Researcher: The target is a General secretion pathway GspH domain-containing protein from unclassified Candidatus Bathyarchaeota.

Target sequence: MPSVSLDFFYSFLTMMIVGTILTASFASHANLVRETSEINELNEILVKVASKAEEALSSAVEHGGTVSVVIQLPPKIGNRDYWIRLANDSSRAWVEAGFGRTPRSEDQSYRVYLPGGVSASGTFEGRYSRALLICSLNGSVPQITISRVE

Starting binder: DQAHFFLHILVKLLIAHISVLKKELKPLQDLANRSSNSKQKQQLKKQIKPVKANIQILMMALILVLRMMQRMQRRMRRRRRRRRRRRRRRRR

The predicted pose of the binder on its target:
């Protein structure tokens, strides 16, 4: 098919190459949108846990007792596992979250700060669905921990 | 004529998709530039790099389609000129 086929061949080849590029670009874009949605859900969970922790701390300080709170959380974000960790340093405490089964230093994590002067510890894996926050006073220092509901 | 129509549709799709990607790229670039956390900055650059590459490939594809449409247009003009000359000779 020499003369007519040459023009048809070039047009057809062009359409196939560009169609493949568009399909690949759309798939890549769809993956980016899905990843962004998953990150947003993780941050919503992080803010929820931080809010509950602040409420528990305030209640424990006000009443001078032990406060426990159970938080119902989704077992996964999309198809991804996630974790939540409480931690502190000498000046600040925070709630930290990330994807995966356990925290890893090379992976991206997200953080919301708690009031200073708090001892915070514990790690929770999302797959257990129910997180337990226990807040108490250790002397004059508020202490809060996260764990799974047994 | 049908091939030209499909190439025109491809041009519209390419322009629309490039525009969407550019609009989404800008906030990522702005956040990366403002970030003081070098770990966060590296992660953002890792996300930005494939989007930038994707835009470049799409722009090259757009140029290819536009050049093909120009080639087809030049051939149609030559065919119309030959038909007009044949019709003028038959009228005499």
């Amino acid at each position: 098919m020499p003369s007519v086929s040459l023009d048809f061949f070039y047009s057809f080849l062009t359409m196939m190459i560009v169609g493949t590029i568009l399909t690949a670009s759309f798939a890549s874009h769809a993956n980016l949108v899905r990843e962004t949605s998953e990150i947003n859900e993780l941050n919503e969970i992080l803010v929820k846990v931080a809010s509950k922790a602040e409420e528990a701390l305030s209640s424990a300080v006000e009443h001078g007792g032990t406060v426990s709170v159970v938080i119902q959380l989704p077992p996964k974000i999309g198809n991804r596992d996630y974790w939540i960790r409480l931690a502190n340093d000498s000046s600040r405490a925070w709630v930290e979250a990330g994807f995966g089964r356990t925290p890893r230093s090379e992976d991206q994590s997200y953080r919301v700060y708690l009031p200073g002067g708090v001892s915070a510890s514990g790690t929770f894996e999302g797959r257990y669905s129910r997180a337990l926050l226990i807040c108490s006073l250790n002397g004059s220092v508020p202490q809060i921990t996260i764990s799974r509901v047994e | 004529d049908q091939a030209h129509f499909f190439l025109h549709i491809l041009v519209k799709l390419l322009i629309a998709h490039i525009s969407v990607l550019k609009k989404e790229l800008k906030p990522l670039q702005d956040l990366a530039n403002r970030s003081s956390n070098s770990k966060q900055k590296q992660q953002l650059k890792k996300q930005i790099k494939p989007v930038k590459a994707n835009i470049q490939i799409l722009m090259m594809a757009l140029i290819l389609v536009l050049r093909m449409m120009q080639r087809m247009q030049r051939r149609m003009r030559r065919r119309r000129r030959r038909r007009r000359r044949r019709r003028r000779r038959r009228r005499r």

All structures and binding effects discussed here are predictions, not measurements.

Would L10V+R75K be a gain or a loss? In the binder's first helix, L10 rests against target M15 and V18; in its second, R75 forms a salt bridge with target D7.

Modeller: A predicted loss, with no reliable placement of the variant on the target. Shorter valine may leave a hydrophobic gap, but the replacements cannot be judged separately. The starting binder remains our template.

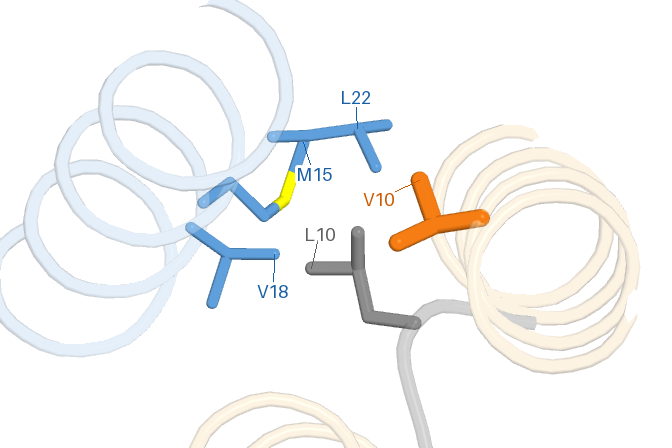
L10V near target M15, V18 and L22, with the old side chain gray, the new one orange and target residues blue. Only one of the repeated predictions is pictured each time, with dashes for its possible hydrogen bonds; some don't hold up in repeat predictions, and the text doesn't count them.

Researcher: Imagine the template with E24T+K39Q+M68R. E24 hydrogen-bonds to target H29, K39 has no stable partner, and M68 touches target Y10. How would affinity compare?

Modeller: Higher predicted affinity, so this becomes the template. T24 lies against H29, and Q39 remains unengaged. R68 keeps the Y10 contact and adds a salt bridge to target D7, a plausible but unisolated source of the gain.

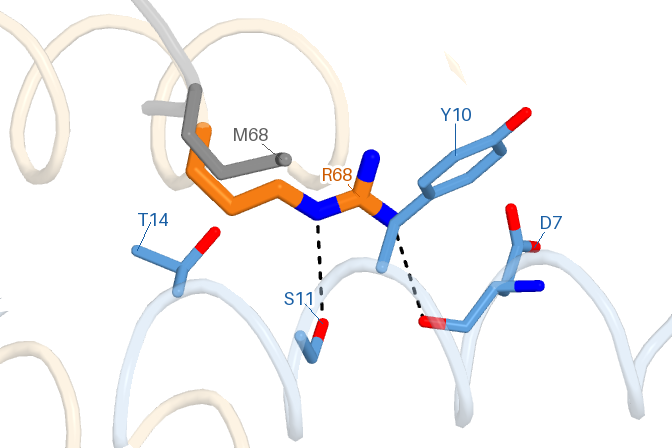
M68R with target D7, Y10, S11 and T14.

Researcher: Does H17E+R68M reduce affinity? Binder H17 touches target L22 and F26 and hydrogen-bonds to S25, while R68 pairs with D7 and touches Y10.

Modeller: Yes, predicted affinity falls, and the binder shifts position. E17 hydrogen-bonds to target S25 and H29 but leaves L22, and methionine forfeits the salt bridge. That loss, or a charge beside hydrophobic residues, could be responsible.

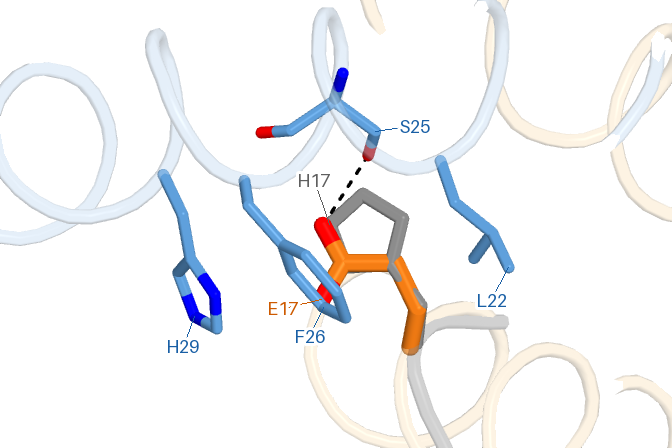
H17E with target L22, S25, F26 and H29, the old binder overlaid on the new pose.

Researcher: How would binding shift with V20D+M72V? V20 contacts target H29, and M72 grazes target S11.

Modeller: It is not expected to shift, and the template stands. D20 only skims H29, and V72 stays marginal, suggesting both positions are peripheral.

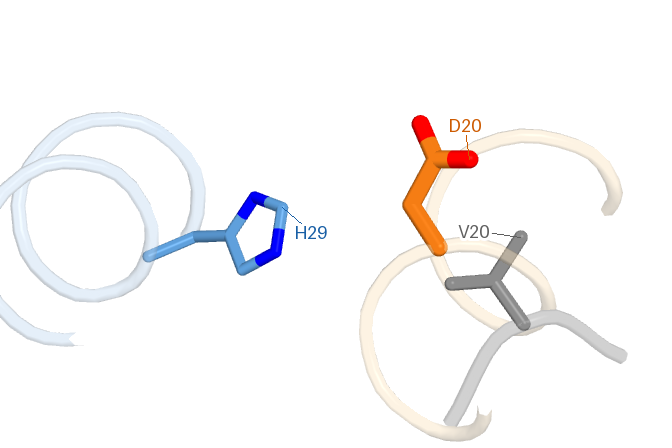
V20D beside target H29.

Researcher: Does L13F+I57F damage the interface? L13 brushes target L22, and I57, in the second helix, sits against target I21.

Modeller: Yes, predicted binding suffers badly. F13 still only brushes L22, and F57 nearly loses I21. The rings may fit poorly here, though these small contact changes hardly explain so large a drop.

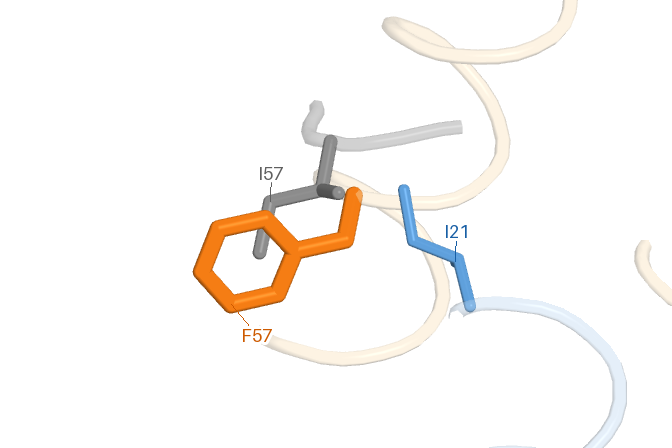
I57F beside target I21.

Researcher: Is Q43F+P50K a gain or a loss? Binder Q43 just reaches target Q108, and P50 makes no lasting contact.

Modeller: A predicted gain, and the new template. F43 settles against target E35, T36 and I39, while K50 grazes L32. Binder N37 and Q39 also engage the target around N43, Y110 and R111. The ring probably extends the buried surface, and removing proline may steady the second helix.

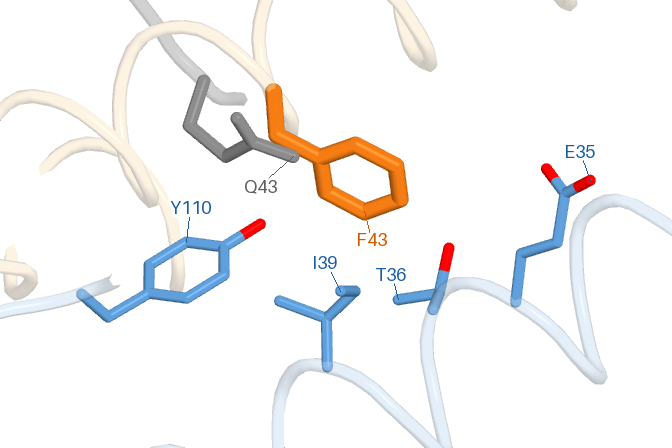
Q43F with target E35, T36, I39 and Y110, the old binder overlaid on the new pose.

Researcher: Suppose the only difference is A3L+L28I. A3 lightly touches target S11 and M15, and L28 lightly touches target L32 and T36. How does affinity compare?

Modeller: It is predicted to be lower. L3 reaches target F8 and I28 meets L32, but binder N37 and Q39 lose their new contacts. Local packing may come at the expense of that patch.

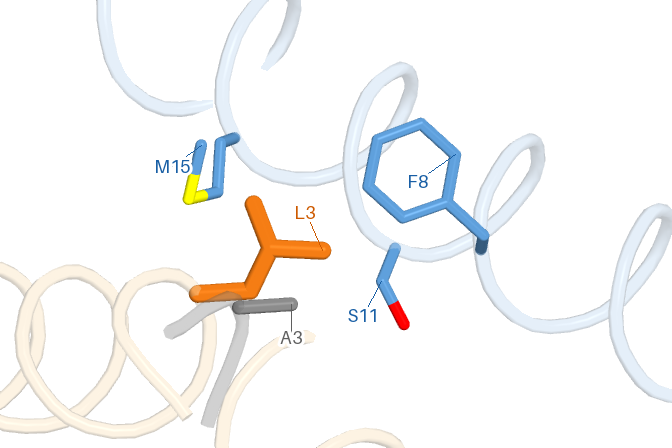
A3L with target F8, S11 and M15.

Researcher: Does L7F+R75E reduce affinity? L7 leans on target M15; R75 hydrogen-bonds to target S3 and pairs with D7.

Modeller: No, computed affinity is about unchanged, so the template stays. F7 spreads across target S11, T14 and M15, while E75 puts like charge near D7. Either the effects cancel or that salt bridge matters little.

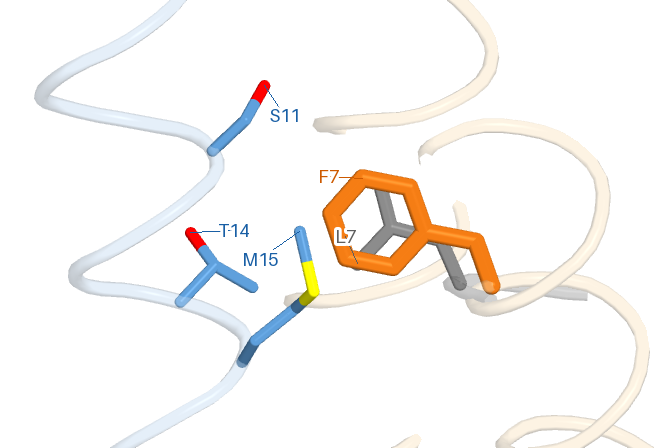
L7F with target S11, T14 and M15.

Researcher: How would binding respond to F6L+H17Q? F6 touches target M15, and H17 meets target L22, S25 and F26.

Modeller: The prediction hardly moves, and neither replacement is kept. L6 still covers M15. Q17 gives up F26 but retains L22 and the S25 hydrogen bond, so a neutral polar side chain seems sufficient.

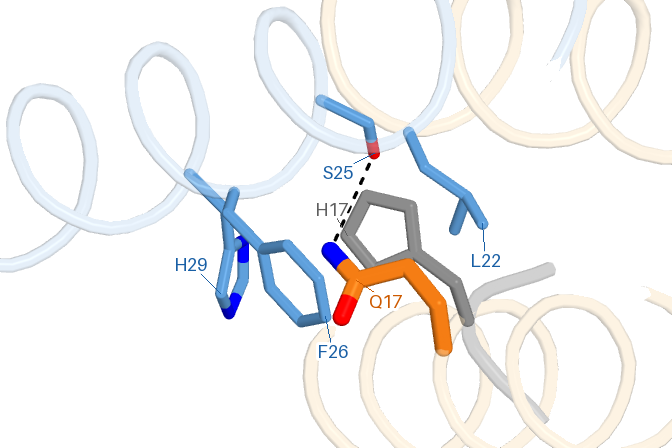
H17Q with target L22, S25, F26 and H29.

Researcher: Does L44Y+L58N harm the interface? L44 skims target T36, and L58 lies against target S25.

Modeller: No, binding is predicted to benefit, and both enter the template. Y44 contacts T36 more fully, N58 hydrogen-bonds to S25, and binder N54 bonds to that serine's backbone. An amide plausibly suits the hydroxyl better than leucine does.

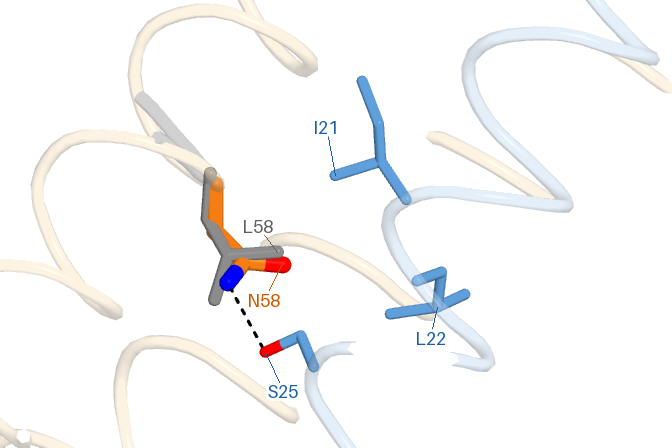
L58N with target I21, L22 and S25.

Researcher: Would L28K+N37Y be a gain or a loss? L28 now touches target T36, and N37, in the binder's loop, hydrogen-bonds to the backbone of target R111.

Modeller: A large predicted loss, with no dependable bound arrangement. Lysine may be uncomfortable in leucine's place, or tyrosine may break the loop's hydrogen bond.

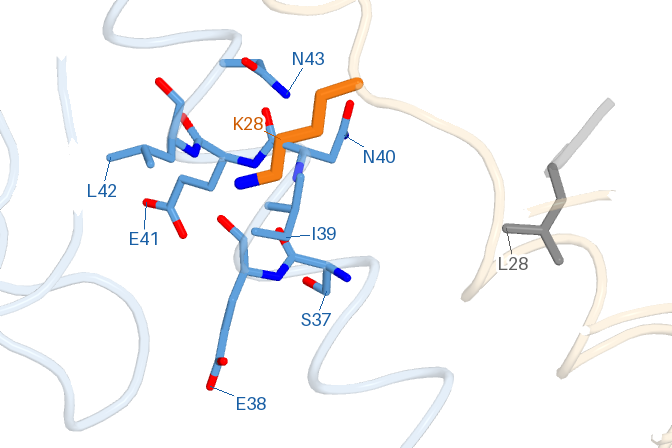
L28K with target residues S37 through N43, the variant overlaid on the earlier pose.

Researcher: Picture the template with L7A+M72R. L7 contacts target M15, while M72 brushes target D7 and S11. Where would affinity stand?

Modeller: Predicted affinity is comparable, and the template is retained. A7 still reaches M15, and R72 finds no regular partner. With phenylalanine also tolerated, size appears unimportant at binder position 7.

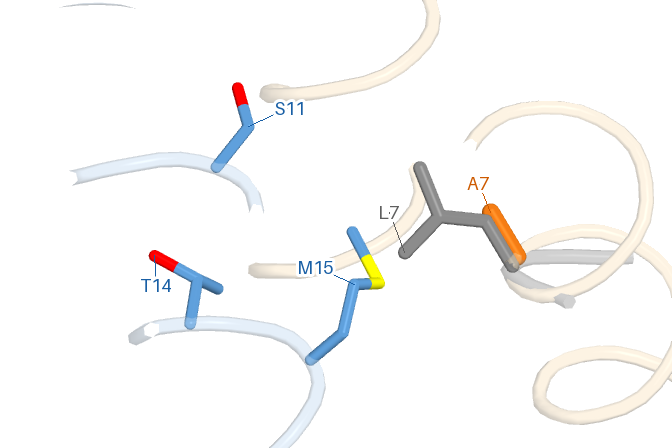
L7A with target S11, T14 and M15.

Researcher: Does N37E+Q47Y lower affinity? N37 bonds to target R111's backbone; Q47 touches target L32 and hydrogen-bonds to T36.

Modeller: Yes, the prediction is lower. E37 loses the backbone bond, and Y47 bonds to target E35 instead of T36. Both variants replacing N37 fare worse, hinting that its amide matters, though each carries another change.

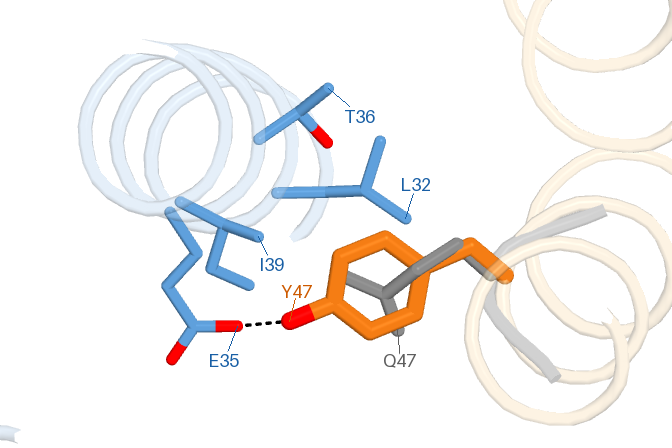
Q47Y with target L32, E35, T36 and I39.

Researcher: How would binding shift with Q40L+Y44L? Binder Q40 touches target N43 and Y110, and Y44 rests on target T36.

Modeller: It is predicted to strengthen, making this the template. L40 keeps the N43 contact, while L44 only grazes T36. Binder N37 regains its hydrogen bond to N43, and Q39 touches Y110 and bonds to target S109's backbone. The pair may let this region seat better, and the earlier gain apparently need not depend on tyrosine.

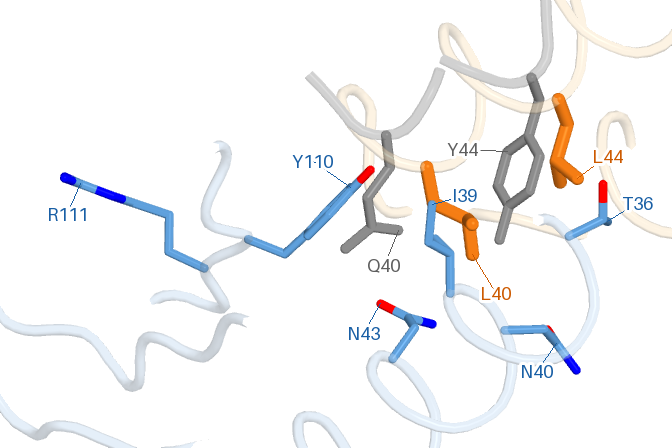
Q40L+Y44L with target T36, I39, N40, N43, Y110 and R111.

Researcher: Does F6M+R90G hurt the interface? F6 lies on target M15, and R90, near the binder's end, has no persistent contact.

Modeller: No, predicted binding holds, and the template is unchanged. M6 still touches M15 and G90 stays unengaged. Various hydrophobic side chains seem adequate at position 6.

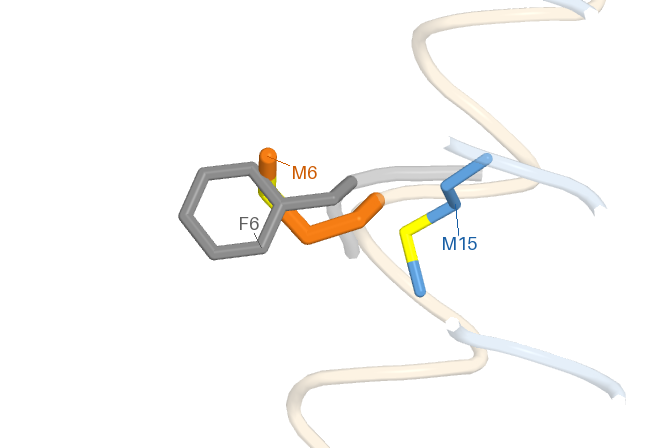
F6M beside target M15.

Researcher: Which design comes out best, and what does this target want?

Modeller: The best carries E24T+K39Q+Q40L+Q43F+P50K+L58N+M68R. It is predicted to bind far better than the start, with a confidently modelled interface.

Final binder: DQAHFFLHILVKLLIAHISVLKKTLKPLQDLANRSSNSQLKQFLKKQIKKVKANIQINMMALILVLRRMQRMQRRMRRRRRRRRRRRRRRRR

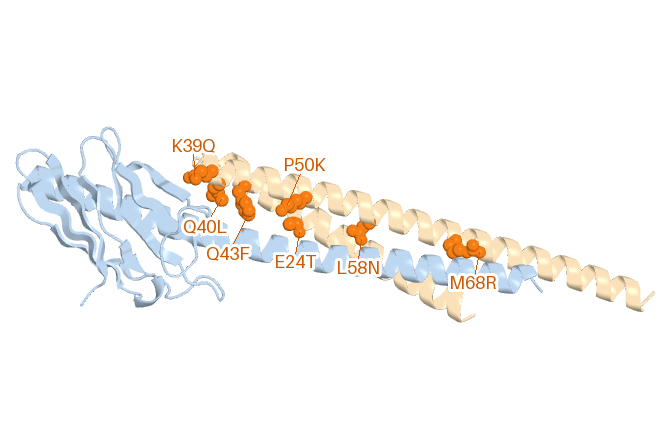
The final complex, with the target pale blue, the binder pale orange and changed side chains as orange spheres.

The predictions favor hydrophobic cover for target M15, V18 and L22, supplied mainly by binder positions 6, 7, 10, 13 and 14, with latitude at 6 and 7. They favor neutral hydrogen-bonding residues at 17, 54 and 58 around target S25, and arginine at 68 facing D7. Farther along, they favor binder F43 against target I39, Q47 bonding to T36, and L40 beside the amides N37 and Q39, which reach the target backbone around R111.

Since every variant combines replacements, the cautions are tentative. The predictions argue against shortening binder L10, putting aromatic rings at 13 and 57 together, placing an acid at 17 while removing R68, and disturbing L28, N37 or Q47.